Side-chain changes in a minibinder against CbpM

The target was the chaperone modulatory protein CbpM from Cereibacter changlensis.

Target sequence: MMDLYSNDHILTLVPGMTPERLFAFLEARLVIPTVEPTASASIQLFTPLDVARLRFLCELVDDLDLDERTLGVVMALLDKLHAARHDLRCLACAIEAEPPDVRTRIGLALTRLKS

Starting binder: GIKKLFEILIKLYEKFNPDDDMDRDDYTALFLVAYFIIPEPPEDDEIDEEKIEKLLEKFIKKFIKYYEEYEKNQ

The predicted pose of the binder on its target:
Amino acid sequence: MMDLYSNDHILTLVPGMTPERLFAFLEARLVIPTVEPTASASIQLFTPLDVARLRFLCELVDDLDLDERTLGVVMALLDKLHAARHDLRCLACAIEAEPPDVRTRIGLALTRLKS
Amino acid sequence: GIKKLFEILIKLYEKFNPDDDMDRDDYTALFLVAYFIIPEPPEDDEIDEEKIEKLLEKFIKKFIKYYEEYEKNQ
Repeated sequence: MMDLYSNDHILTLVPGMTPERLFAFLEARLVIPTVEPTASASIQLFTPLDVARLRFLCELVDDLDLDERTLGVVMALLDKLHAARHDLRCLACAIEAEPPDVRTRIGLALTRLKS
Repeated sequence: GIKKLFEILIKLYEKFNPDDDMDRDDYTALFLVAYFIIPEPPEDDEIDEEKIEKLLEKFIKKFIKYYEEYEKNQ
């Protein structure tokens, strides 16, 4: 079951976070929370990965003095890296689940594509 | 130069995350990030390699910590 955290939780869980900084990160789309509607408003909720991302962002600002533009580029590049590595791991797992003859044929095909 | 920056990044990553098998071609994103993190030197200053390595060490440690959380939440 996935835990979800409110804005007030973020202010407690993330060292160096302030309401102003959180608002700036949200406006810059450096973090994209889950938005749940209520009768009269929308509530922003954060996953555990969002919390880790917010901690990382605060550390980059506080320890490396990165400005907002640089943060945007850095996070976009890191998101691409993480997604690519995840996809390769999923593919590797799928190949390992195949019989040896299938794995051999895949290996031969990959050798031809690399040549 | 650029080649030296790439070598520093690989050295630091392997030092702090030796069991991760990120290959040399996968370091491209980390190299580009490092390029954007390193501040431009003032005109009257030369590039200080020790200062750059310290900055990259700080980044690599934070990146590895964040990457571990990313992997847990897949």

All structures and binding outcomes here were predicted, and none was checked by experiment.

Variant 1 changed the starting binder by Leu55→Gln, and computed binding stayed about level. In the binder's third helix, leucine had rested against target Leu64, whereas glutamine only grazed target Asp63 and Leu64. That hydrophobic contact apparently contributed little. The starting design remained the parent.

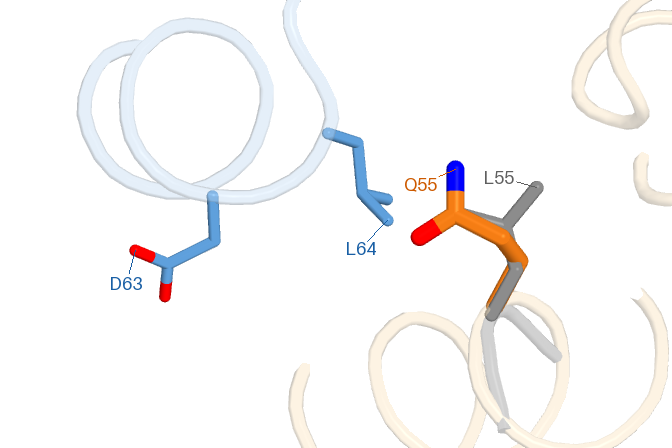
Leu55→Gln beside target Asp63 and Leu64, with the old side chain in gray, the new one in orange and target residues in blue. Each close-up shows one of several predicted models, with close polar atoms joined by dashes; the text counts only contacts that most of the models share.

Variant 2 carried Asp21→Glu, and computed binding went up. This loop position only brushed target Arg85 with either side chain. A longer acid might sit more favorably near the arginine's positive charge, but the contacts did not explain the gain. This variant became the parent.

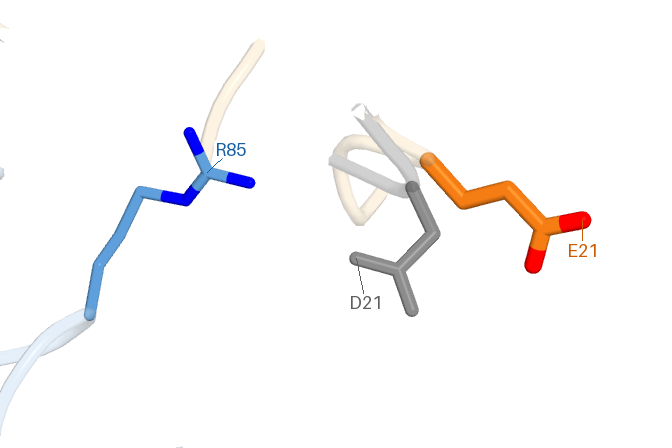
Asp21→Glu near target Arg85.

With Tyr70→His, in variant 3, computed binding went down sharply. Both rings lay against target Leu49 and His82 from the third helix, and histidine added a hydrogen bond to the latter. Meanwhile, binder Phe63 lost contact with target His82. The smaller, more polar ring may have fitted this parent less well despite the new bond. The change was dropped.

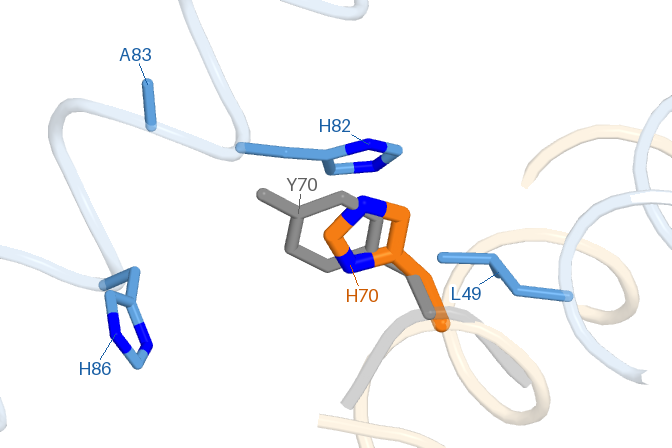
Tyr70→His with target Leu49, His82, Ala83 and His86.

Met22→Leu, in variant 4, left computed binding essentially unchanged. Leucine lay against target Arg85 from the loop as methionine had, so either nonpolar side chain seemed adequate. The parent kept Met22.

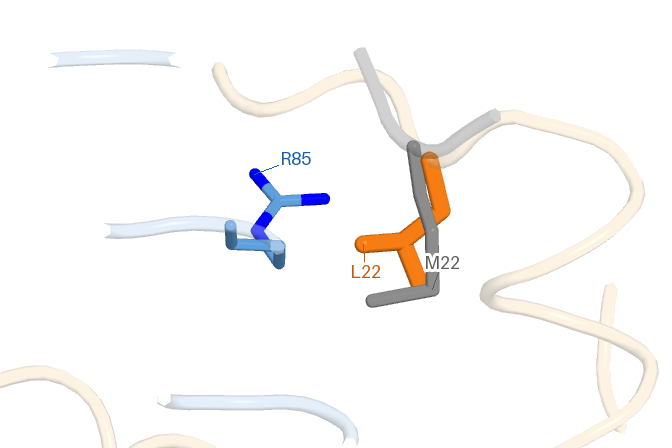
Met22→Leu next to target Arg85.

Variant 5 combined Tyr70→Trp + Gln74→Leu, and computed binding went far down. Tryptophan still met target Leu49 and His82, and leucine at the binder's C-terminus still met target His86, so the contacts offered no clear cause. A bulkier ring or the loss of a polar end residue could have been responsible. Neither change was kept.

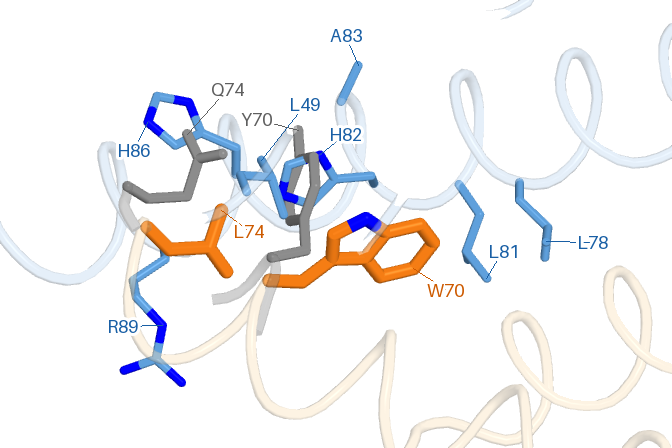
Tyr70→Trp + Gln74→Leu among target residues including Leu49, His82 and His86.

Variant 6 introduced Glu71→Asp, and computed binding held steady. The shorter acid, late in the third helix, preserved the salt bridge to target Arg89, and binder Tyr67 also came against that arginine. Charge appeared to matter more than reach here. The parent stayed as it was.

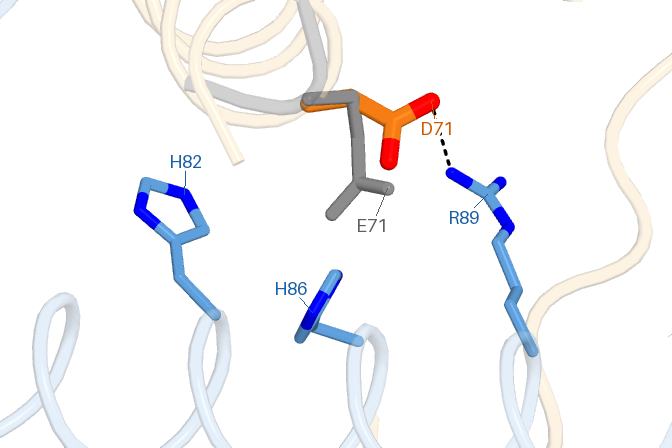
Glu71→Asp with target His82, His86 and Arg89.

Ile37→Val + Glu69→Tyr, in variant 7, sent computed binding steeply down. In the second helix, isoleucine had nestled against target Leu66, while the shorter valine only skimmed target Leu64, Leu66 and Val74. In the third helix, tyrosine extended glutamate's contact with target Ala52 to target Pro48 and Leu49. Binder Phe63 lost target Leu81 and His82. Looser hydrophobic packing or a helix displaced by the new ring were both plausible causes, and the pair was discarded.

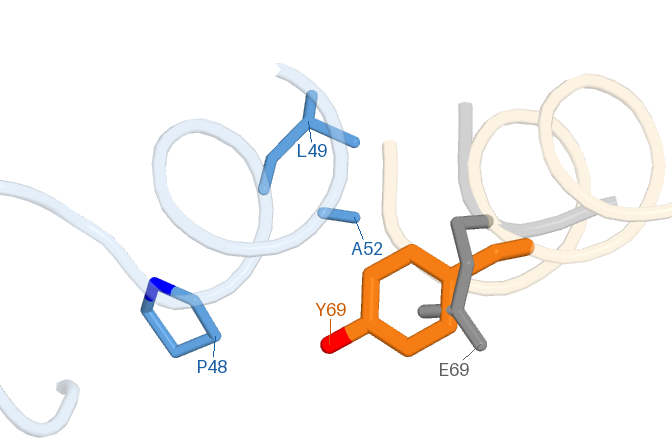
Glu69→Tyr beside target Pro48, Leu49 and Ala52.

Variant 8 combined Ala29→Ile + Gln74→Ser, and computed binding went up. Alanine in the second helix had touched target Leu81, and isoleucine reached target Leu77 as well. Serine maintained the terminal contact with target His86. Binder Glu71 also settled against target Arg89, and binder Asn73 against target Pro48. Fuller coverage of the target's leucines was a reasonable explanation, although neither change was tested alone. Both passed into the new parent.

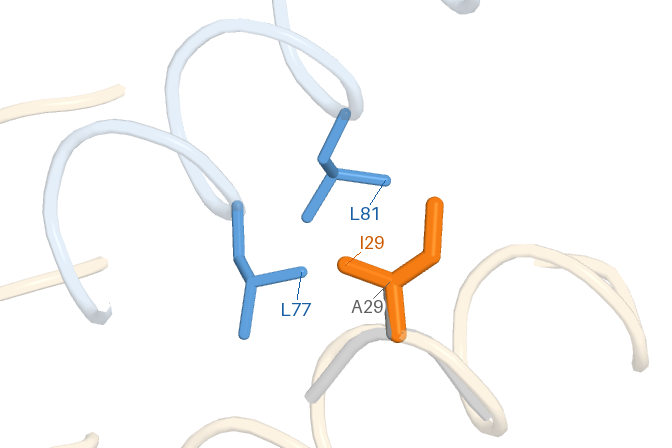
Ala29→Ile with target Leu77 and Leu81.

For Lys58→His + Glu69→Tyr, variant 9, computed binding went down by a wide margin. These third-helix positions had contacted target Leu64 and Ala52, respectively, but the variant could not be placed reliably on the target, leaving no new contacts to interpret. Tyr69 had now appeared in two large losses, which cast suspicion on it without isolating its effect. The parent was retained.

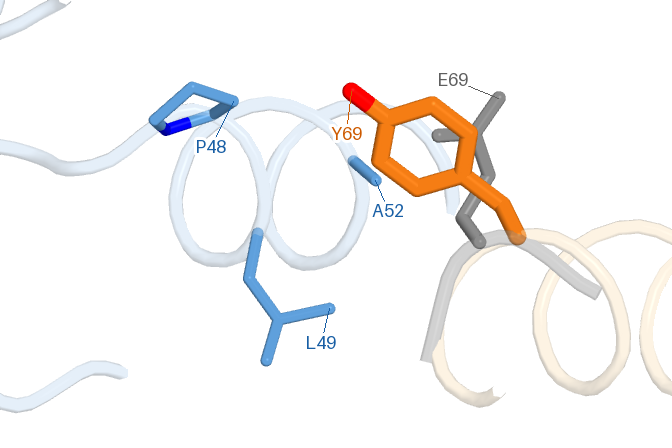
Glu69→Tyr shown with target Pro48, Leu49 and Ala52.

With Asp23→Ser + Tyr67→Thr, in variant 10, computed binding went up. Loop position 23 had no stable target contact before or after. In the third helix, tyrosine had lain against target His82 and Arg85 and hydrogen-bonded to target Arg85 and Arg89. Threonine touched only target His82 and formed a hydrogen bond with it. Binder Glu71 gained a salt bridge to target Arg85, while that arginine lost a backbone hydrogen bond with binder Glu21 and its contact with binder Met22. Binder Phe63 also left target His82, so that contact seemed dispensable. Removing the large ring may have freed the arginine to pair with an acid, though the loop change could also have contributed. This variant became the parent.

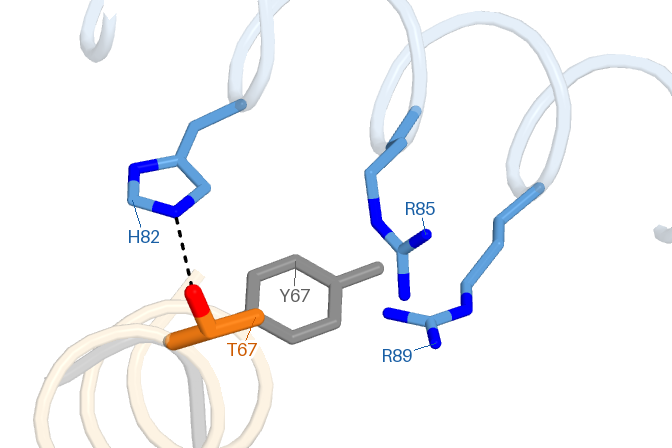
Tyr67→Thr with target His82, Arg85 and Arg89.

Variant 11 carried Lys58→Val + Asn73→Met, and computed binding hardly moved. Valine preserved lysine's contact with target Leu64, suggesting that the positive charge was not needed. At the end of the third helix, methionine touched target Pro48 and Leu49, where this parent's asparagine touched only the leucine. The extra nonpolar contact brought no evident benefit, and the pair was set aside.

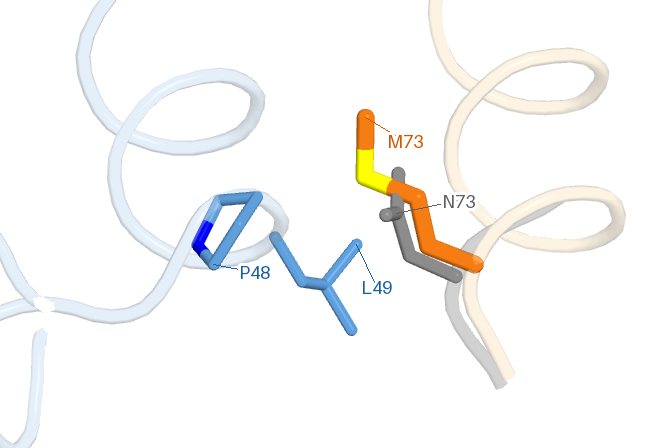
Asn73→Met near target Pro48 and Leu49.

Asp25→Tyr + Tyr70→His, in variant 12, left computed binding about where it was. Aspartate in the second helix had lacked a regular partner, whereas tyrosine reached target Ala84. Binder Leu32 gained contact with target Leu77, and His70 stayed against target Leu49 and His82. The same histidine had been very costly in variant 3. Either Tyr25 compensated or the changes adopted since had made it tolerable, but this variant could not distinguish the two. The parent was unchanged.

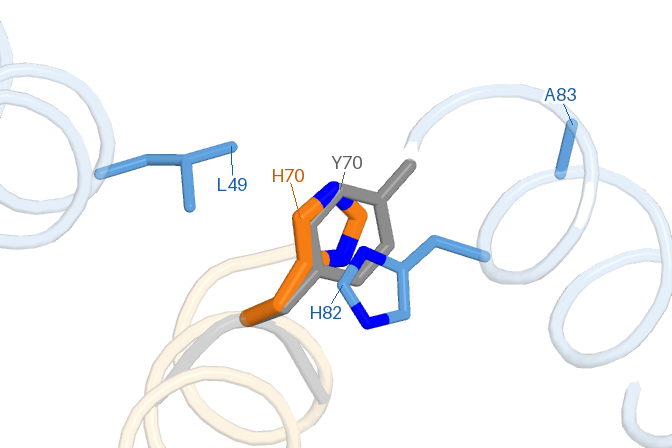
Tyr70→His beside target Leu49, His82 and Ala83.

Variant 13 paired Ile29→Tyr + Tyr66→Ile, and computed binding went down heavily. From the third helix, Tyr66 had spanned target Ala52, Arg53, Phe56, Met75 and His82, with a hydrogen bond to the arginine. Isoleucine met only target Ala52, Phe56 and Leu78. The new Tyr29 kept target Leu77 and Leu81, added target Leu78 and hydrogen-bonded to the backbone of target Val74. Binder Tyr70 picked up target Arg53, Leu78 and Asp79, but binder Asp20 lost its salt bridge to target Arg85, and binder Asp26 its packing against target Leu81 and Arg85. This suggested a rearranged interface that either change could have caused. Both were dropped.

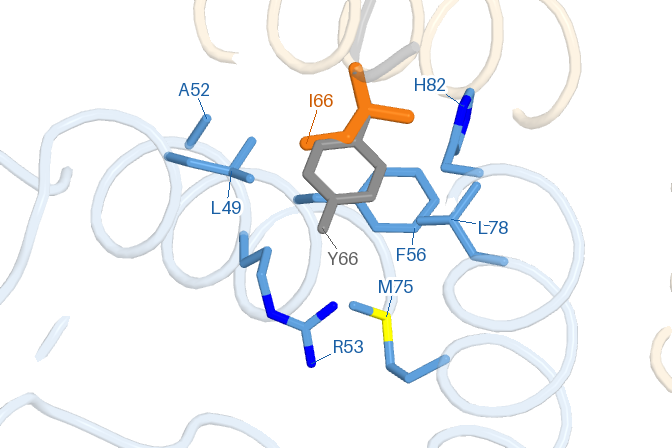
Tyr66→Ile among target residues including Ala52, Arg53, Phe56, Met75 and Leu78.

With Tyr66→Asp + Asn73→Leu, in variant 14, computed binding went sharply down. Of tyrosine's partners, aspartate retained only target Phe56, and binder Thr67 no longer packed against target His82. Leucine added target Pro48 to the existing contact with target Leu49. A short, charged side chain was probably a poor substitute for a ring in this partly hydrophobic site. The parent was kept.

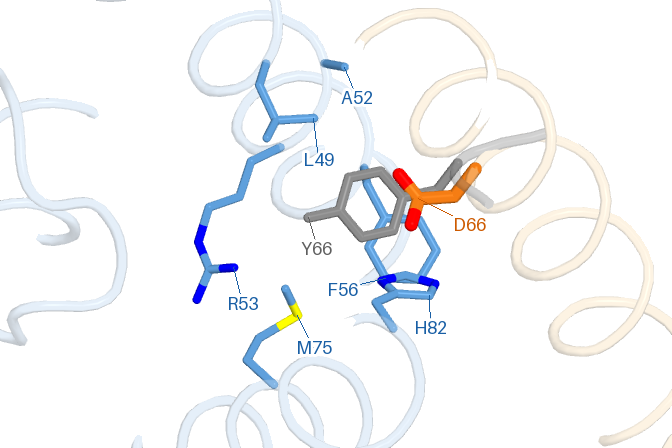
Tyr66→Asp with target residues including Ala52, Arg53, Phe56, Met75 and His82.

Variant 15 carried Asn73→Leu alone, and computed binding stayed roughly level. Leucine again touched target Pro48 and Leu49, which pointed to Tyr66→Asp as the source of the preceding loss. The hydrogen bond from binder Tyr66 to target Arg53 disappeared, as did the salt bridge from binder Glu71 to target Arg89. Tyrosine's value therefore seemed to lie more in its ring than in that bond. The change was not adopted.

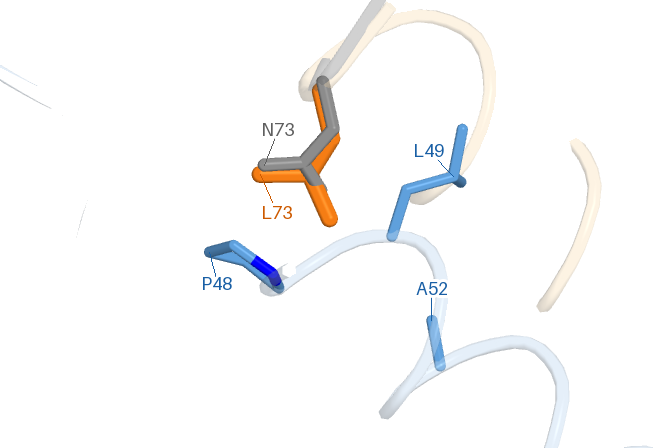
Asn73→Leu near target Pro48, Leu49 and Ala52.

Asp26→Val, in variant 16, brought computed binding down. Aspartate in the second helix had touched target Leu81 and Arg85 and formed a salt bridge with the arginine. Valine merely leaned on target Arg85. Binder Val33 lost target Leu78, although binder Leu32 and Phe59 gained target Leu77 and Val74, respectively. The missing charge pair was the likeliest cause, and the parent kept Asp26.

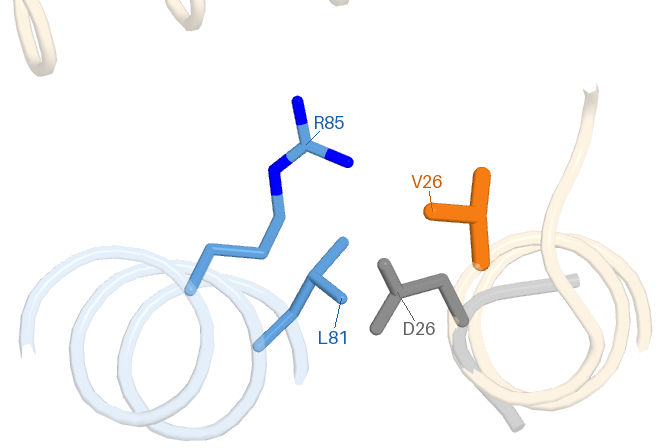
Asp26→Val with target Leu81 and Arg85.

Variant 17 introduced Lys62→Ile, and computed binding showed little change. Both side chains reached target Phe56 and Glu59 from the third helix. Isoleucine gave up the salt bridge to target Asp63 and gained contact with target Leu60, perhaps an even trade of charge pairing for hydrophobic packing. The parent kept Lys62.

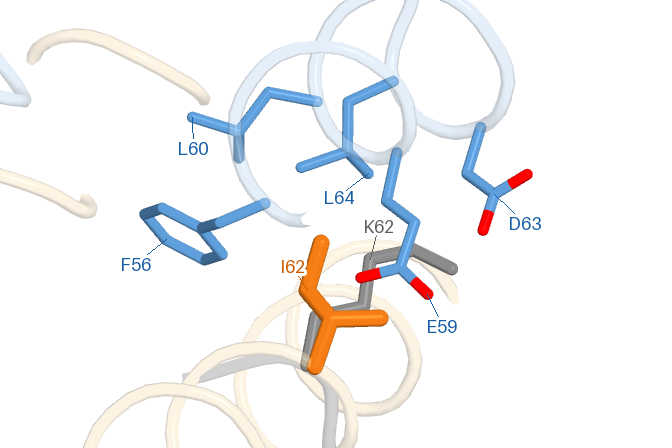
Lys62→Ile among target Phe56, Glu59, Leu60, Asp63 and Leu64.

The best design overall was variant 10, carrying Asp21→Glu + Asp23→Ser + Ala29→Ile + Tyr67→Thr + Gln74→Ser. Its computed binding was far above that of the start, and its interface was predicted with confidence.

Final binder: GIKKLFEILIKLYEKFNPDDEMSRDDYTILFLVAYFIIPEPPEDDEIDEEKIEKLLEKFIKKFIKYTEEYEKNS

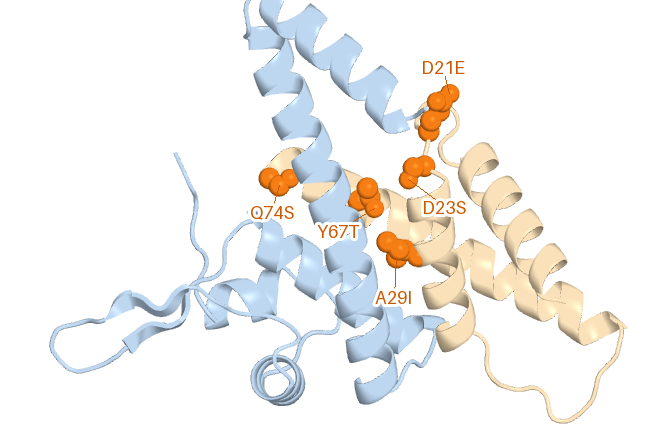
The final complex, with the target in pale blue, the binder in pale orange and side chains that differ from the start as orange spheres.

The predictions favored a binder that covered the target's hydrophobic helical surface with two helices. Binder Ile29, Val33, Phe36 and Ile37 lay over target Leu66, Val73, Val74, Leu77, Leu78 and Leu81, while binder Phe59 and Phe63 covered target Leu60, Leu64, Leu78 and Leu81. Several of these positions were never varied, so their role rested on modelled contacts alone. The broadly packed ring of Tyr66 appeared central, and tyrosine was the safest choice at binder position 70.

Around that core, the predictions favored acids facing target Arg85 and Arg89, especially binder Asp26, accompanied by Asp20, Glu21 and an acid at position 71. Small polar residues at binder positions 67 and 74, each adopted as part of a pair, hydrogen-bonded to target His82 and His86. Binder positions 22, 55, 62 and 73 tolerated the substitutions tried. The predictions argued against removing the ring at binder position 66 or the charge at 26 and, less certainly because the changes came in pairs, against Tyr29, Val37, Tyr69 and Trp70.